# Replacements in a minibinder against a tryparedoxin-like protein

The target is a tryparedoxin-like protein from Bolinopsis microptera.

Target sequence: MMKTLTFLALLCVAVARRGASIKDLLDTTYTDGAGKNVTLADLSGKYIGLYFSASWCGGCQEYTPKLVKLYNRLYEDKNWEVIWVTHDHNEPDADKYFKEMPWIRLPWDQIDTIGAKMYKLTERNYIPALTMISPDFKVLNPEASGDTEDFPDSFPWSYPAELLLD

Starting minibinder sequence: IEKELREFKELYKKFKNAKNKLEADIYFRKHRLKAYFIFSILDEFLYKNPNSKEVKKAKETIEEVKKAKEKVKNEFLEIMA

Co-folded model of the target and the binder:
């Protein structure tokens, strides 16, 4: 009785904090390069990469072309979408930088709210950052940008199970 | 900046002293993450201070950290082979 109640309470807290938080944060409308709206339902069954970067960031300028090449090779066969979340300081800079990207973006008016919460899910404090999320809204790798560079053929770049339990 | 570079070097020592492949993997990734954090700090500095006399040193530090990161990646691949 007491053991069962304690176990259920721990499970409920863990599930509620991860699953509901991630899916709820992603449940918004995105924009493609043509300005067309894309909903979370339109992404059903896809792996999702949350890509955090900015045009002022030298590392991002080097990484983005690599991610574009990788995305163009894999997006259809692996059922993968990338959502760009800008860390540019103003909307004109973000809009200009997005023209270099083939994926979808979080709209500018959501960056300081939803975008900031999405970035905290990465548990990281740098850019460029890529968070890989499974079709059932589990974080596969909170920081995959290194893995896409170092192990480009290992889609979806899942973190080793031992590191996820740390 | 100096704190982050000290921690970066310390993570390399822990990687070198790893007891097994799992520990090597952990410190390889922590070392790589620290490198990315150092890059972010220096990129932001360069953006905010394009005319500082420290610009050359910042760019040199980025290149030094890039080389160290690549060295550890290659050592890690040898361990995992």
């Amino acid at each position: 009785m007491m053991k069962t109640l304690t176990f259920l309470a721990l499970l409920c807290v863990a599930v509620a904090r991860r699953g509901a938080s991630i899916k709820d944060l992603l449940d918004t409308t995105y924009t493609d390069g043509a300005g067309k709206n894309v909903t979370l339902a339109d992404l059903s069954g896809k792996y999702i990469g949350l890509y955090f970067s900015a045009s002022w960031c030298g590392g991002c300028q080097e990484y983005t072309p690599k991610l574009v090449k990788l995305y163009n090779r894999l997006y259809e066969d692996k059922n993968w979408e990338v959502i760009w979340v800008t860390h540019d300081h103003n909307e004109p800079d973000a809009d200009k930088y997005f023209k270099e990207m083939p994926w979808i973006r979080l709209p500018w008016d959501q960056i300081d709210t939803i975008g900031a919460k999405m970035y905290k899910l990465t548990e990281r404090n740098y850019i460029p950052a890529l968070t890989m999320i499974s079709p059932d809204f589990k974080v596969l790798n909170p920081e995959a940008s290194g893995d896409t560079e170092d192990f480009p053929d290992s889609f979806p770049w899942s973190y080793p199970a031992e590191l996820l339990l740390d | 900046i100096e704190k982050e570079l000290r921690e970066f070097k310390e993570l390399y020592k822990k990687f070198k002293n790893a007891k097994n492949k799992l520990e090597a993997d952990i410190y390889f990734r922590k070392h790589r993450l620290k490198a990315y954090f150092i890059f972010s700090i220096l990129d932001e500095f360069l953006y905010k201070n394009p005319n500082s006399k420290e610009v050359k040193k910042a760019k040199e530090t980025i290149e030094e950290v890039k080389k160290a990161k690549e060295k550890v990646k290659n050592e890690f691949l040898e361990i995992m082979a």

Every structure and binding effect described here is computed, not measured.

## The surface around target Cys57 and Tyr126

Step 1 is D43E, predicted to be a weaker binder than the starting design, which remains the running best. On helix 2, binder Asp43 rests against target Cys57 and Gly58 and hydrogen-bonds to the backbone of Gly58 and Gly59. Glu43 keeps only the Gly58 contacts, and binder Ser40 loses its hydrogen bond to target Ile127. The longer side chain probably overshoots a closely fitted site.

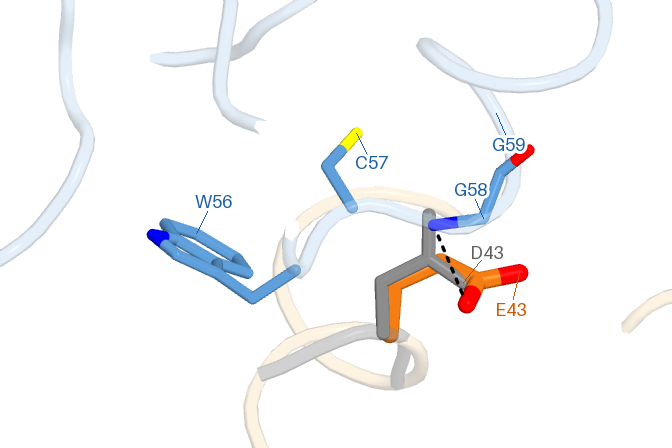
D43E, with the old side chain gray, the new one orange, and target Trp56, Cys57, Gly58 and Gly59 blue. Here and below, any dashes link polar atoms that lie close in one sampled model; the text follows the consensus of the predictions, so the two can differ.

Step 2 is S40H, and its predicted effect on binding, judged against the running best, is an improvement. Like serine, binder His40 touches target Tyr126 and hydrogen-bonds to the Ile127 backbone. Binder Phe37 gains contact with target Tyr126, while binder Leu33 leaves target Glu143. The imidazole may fill the space better while preserving the bond. S40H is carried forward.

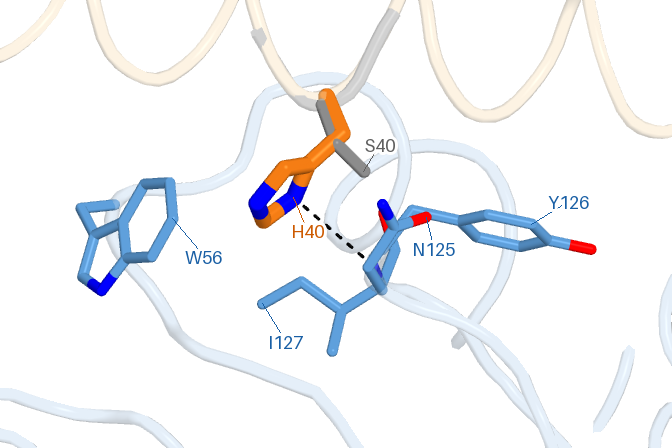
S40H beside target Trp56, Tyr126 and Ile127.

Step 3 combines F37Y, H40D and L77M, after which computed affinity stands far below that of the running best. Binder Tyr37 loses target Asn125, binder Asp40 keeps histidine's contacts, and Met77 on helix 3 meets target Phe151 more fully. These small changes do not explain so large a drop. Partly burying a charge at position 40 could be costly, but no replacement is isolated.

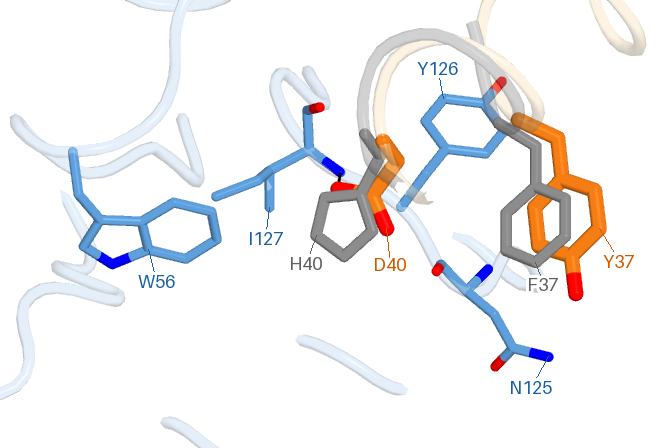
H40D and F37Y near target Asn125, Tyr126 and Ile127.

Step 4 combines I26V, Y36L and D43E, and this variant's affinity is estimated to be far lower than that of the running best. Binder Val26 still touches target Leu163. Binder Leu36 retains target Tyr126 but gives up the Gly146 contact and, lacking a hydroxyl, the hydrogen bond to Glu149. Binder Glu43 again loses target Cys57 and Gly59. Changes at both 36 and 43 plausibly contribute.

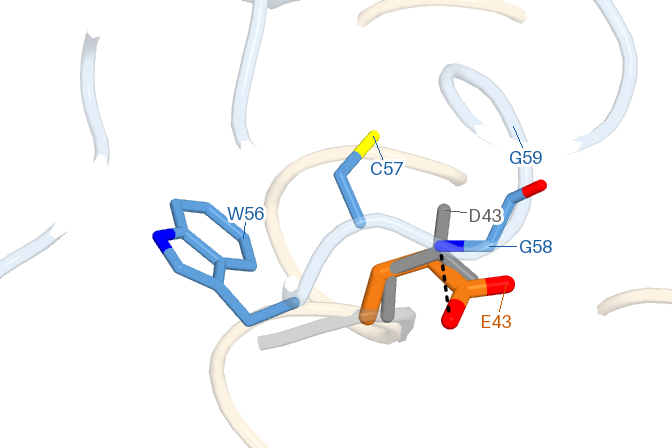
D43E with target Trp56, Cys57, Gly58 and Gly59.

Step 5 is F37Y alone, and modelled binding is on par with that of the running best. Either ring lies against target Asn125 and Tyr126, and binder Arg29 picks up target Pro160. The hydroxyl seems to add little, so Phe37 stays. This suggests that the loss in step 3 involves H40D, L77M or the combination.

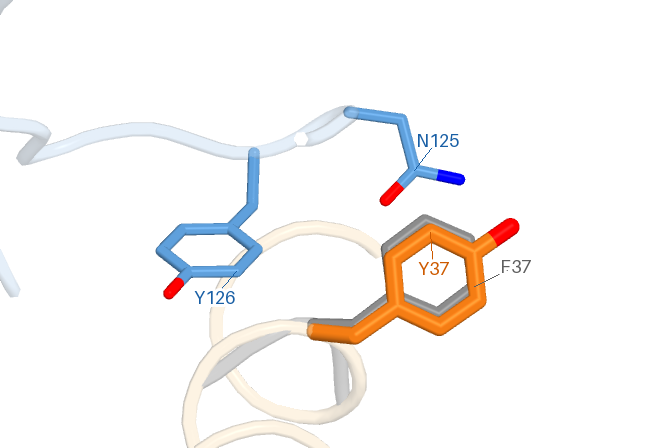
F37Y next to target Asn125 and Tyr126.

## From target Asp147 across to Ile127

Step 6 brings L22P, R29A and E44A, giving a far weaker predicted binder than the running best. Beforehand, binder Leu22 touches target Leu163, binder Arg29 forms a salt bridge with target Asp147, and binder Glu44 leans on target Trp56. The variant cannot be placed reliably on the target. Proline may distort helix 2 and the alanines remove contacting groups, but these effects cannot be separated.

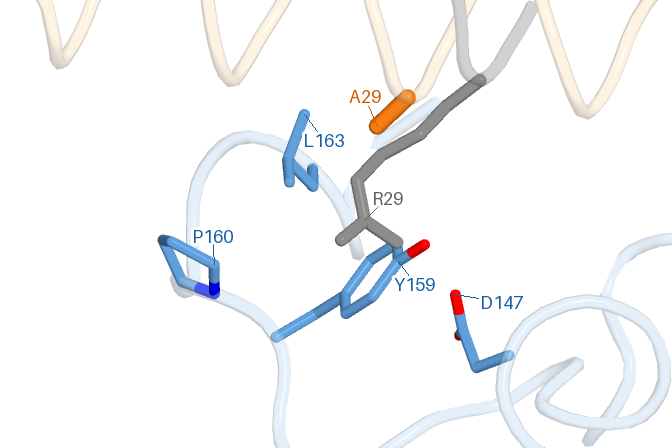
R29A with target Asp147, Tyr159, Pro160 and Leu163.

Step 7 is H40L, and its computed effect on binding is a large reduction from the running best. Binder Leu40 touches target Trp56, Tyr126 and Ile127, but its side chain cannot hydrogen-bond to the Ile127 backbone. Binder Phe37 also loses target Tyr126. Hydrophobic contact apparently cannot replace the bond that serine and histidine both supply.

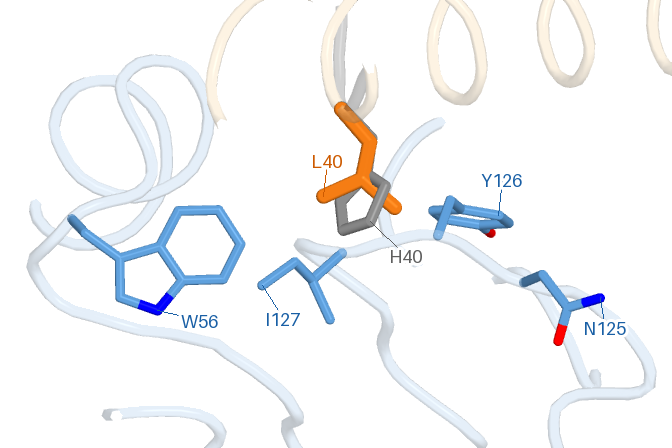
H40L among target Trp56, Asn125, Tyr126 and Ile127.

## The region of target Arg124 and Glu143

Step 8 is L33E, after which predicted affinity stands far above that of the running best. On helix 2, binder Leu33 lies against target Arg124 and Tyr126. Glu33 forms a salt bridge with the former and a hydrogen bond with the latter. It also sits close to the like-charged target Glu143, but binder Arg29 and Arg32 now pair with that residue, probably offsetting the repulsion. Binder Phe37 loses its contact with target Tyr126. L33E joins S40H in the running best.

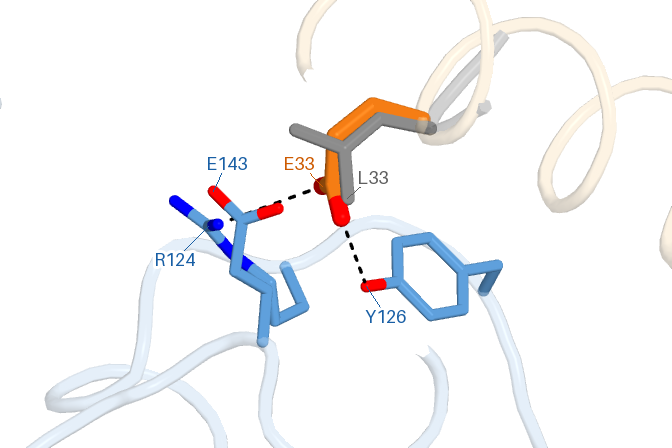
L33E with target Arg124, Tyr126 and Glu143.

Step 9 makes F37Y on this new background, and affinity is estimated to be close to that of the running best. Phenylalanine and tyrosine both touch only target Asn125, and the hydroxyl again makes no hydrogen bond to the target. The binder keeps Phe37.

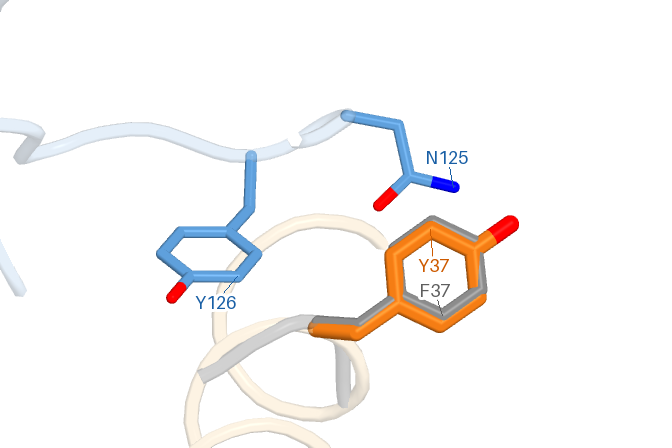
F37Y alongside target Asn125 and Tyr126.

Step 10 combines R29Q, Y47W and K66M, and predicted binding is far worse than that of the running best. Binder Gln29 loses arginine's salt bridges to target Glu143 and Asp147 and its contacts with Tyr159 and Leu163. Binder Trp47 keeps target Trp56 but not His89, and Met66 on helix 3 cannot pair with target Glu62. The binder shifts: its Arg32 leaves target Glu143 and Gly146, while its Glu33 and Tyr36 find target Tyr159 and Asp150, respectively. Removing positive charge opposite acidic residues is a plausible cause, though unproven.

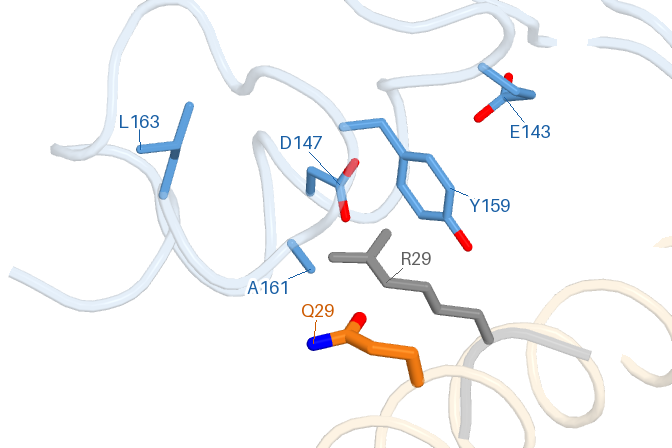
R29Q near target Glu143, Asp147, Tyr159 and Leu163.

Step 11 brings R29L, R32Q and F37I, and this variant is expected to be a far weaker binder than the running best. No trustworthy bound arrangement emerges. In the running best, binder Arg29 and Arg32 both pair with target Glu143 and Asp147, Arg32 also engages target Asp150 and the Gly146 backbone, and binder Phe37 touches target Asn125. Neutral side chains cannot form those salt bridges, which probably matters, although F37I may contribute too.

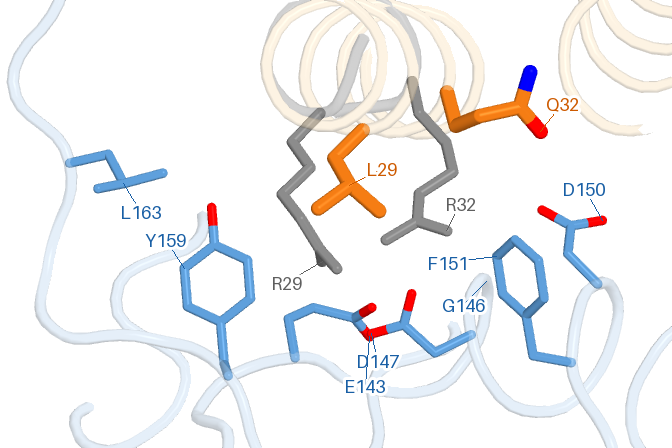
R32Q and R29L with target Glu143, Gly146, Asp147 and Asp150.

## The rim at target Glu62, Leu163 and Phe151

Step 12 combines F8L, D25E and F39R, and the modelled effect on binding, judged against the running best, is an improvement. Position 8 on helix 1 makes no lasting target contact either way. Binder Glu25 settles against target Leu163, which aspartate only grazes. Where binder Phe39 has no stable partner, Arg39 touches target Gly59 and forms a salt bridge with Glu62. Binder Tyr36 adds contact with target Pro128 and a hydrogen bond to the Ser145 backbone, and binder Lys69 pairs with target Glu149. The added charge pairing may help, but no replacement is tested alone. All three are carried forward.

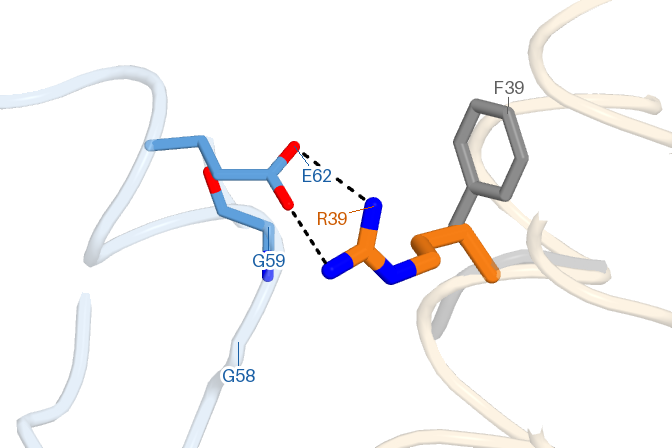
F39R beside target Gly58, Gly59 and Glu62.

Step 13 is L22Y, after which computed affinity stands level with that of the running best. Both side chains touch target Glu162 and Leu163, and binder Tyr22 adds a hydrogen bond to the Glu162 backbone. Competition from water may cancel its value. The binder keeps Leu22.

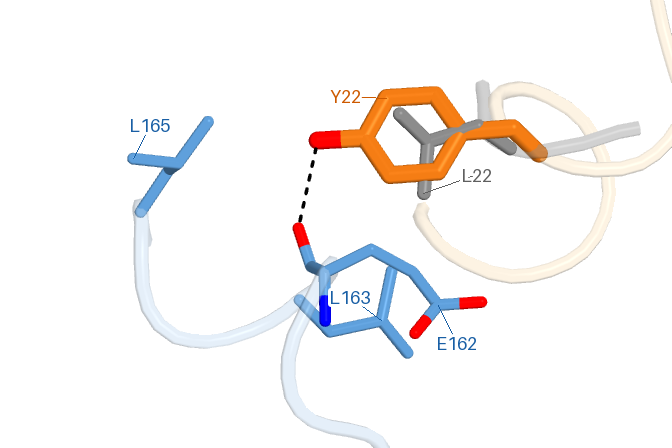
L22Y with target Glu162, Leu163 and Leu165.

Step 14 is E23F, whose affinity is estimated to be close to that of the running best. Neither residue at this helix 2 position contacts the target consistently, which probably explains why so different a side chain matters little. The binder keeps Glu23.

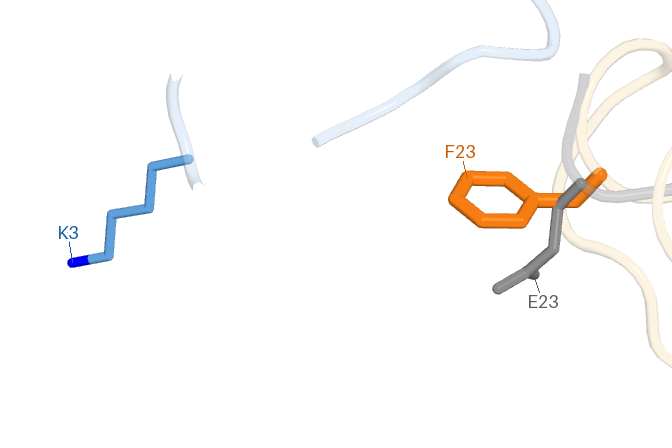
E23F shown with target Lys3.

Step 15 is F28M, and predicted binding is on par with that of the running best. Binder Met28 rests on target Phe151 as phenylalanine does, suggesting that this hydrophobic contact needs no aromatic ring. Phe28 stays.

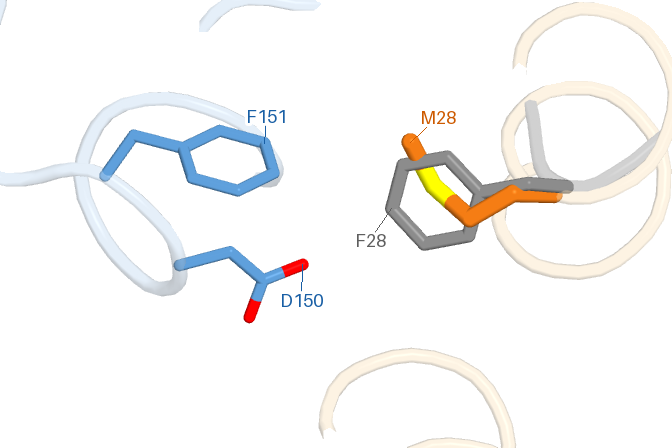
F28M next to target Asp150 and Phe151.

## The whole interface

The overall best design comes from step 12. It carries F8L, D25E, L33E, F39R and S40H, and is predicted to bind far better than the start, with a confidently modelled interface.

Final sequence: IEKELRELKELYKKFKNAKNKLEAEIYFRKHREKAYFIRHILDEFLYKNPNSKEVKKAKETIEEVKKAKEKVKNEFLEIMA

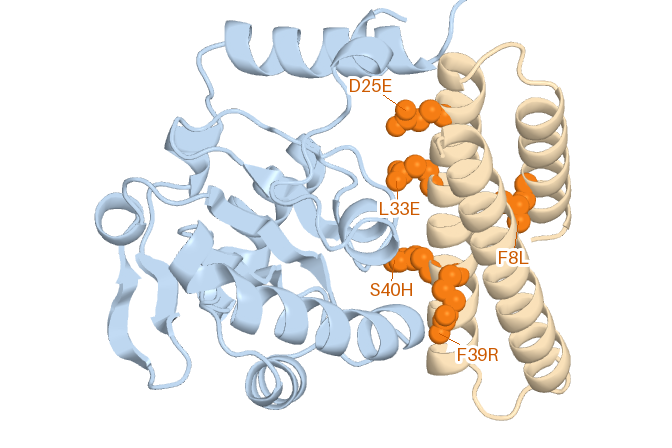
The whole final complex, with the target pale blue, the binder pale orange and side chains that differ from the start as orange spheres.

The predictions favor a helix 2 that matches the target's charges and hydrogen-bonds to its backbone. Binder Arg29 and Arg32 face the acidic patch around target Glu143 and Asp147, and binder Glu33 pairs with target Arg124. Position 40 favors histidine, bonded to target Ile127, and position 43 the short aspartate, bonded to target Gly58 and Gly59. Binder Tyr36 supplies both ring contact and hydrogen bonds, while binder Arg39 and Lys66 complement target Glu62. Support for positions 33, 40 and 43 comes from single replacements; for the others it rests on contacts and combined changes.

The predictions tolerate tyrosine at binder positions 22 and 37, phenylalanine at 23 and methionine at 28, without gain. They disfavor lengthening Asp43, placing leucine at 40, and combinations that remove Tyr36 or the arginines facing the acidic patch.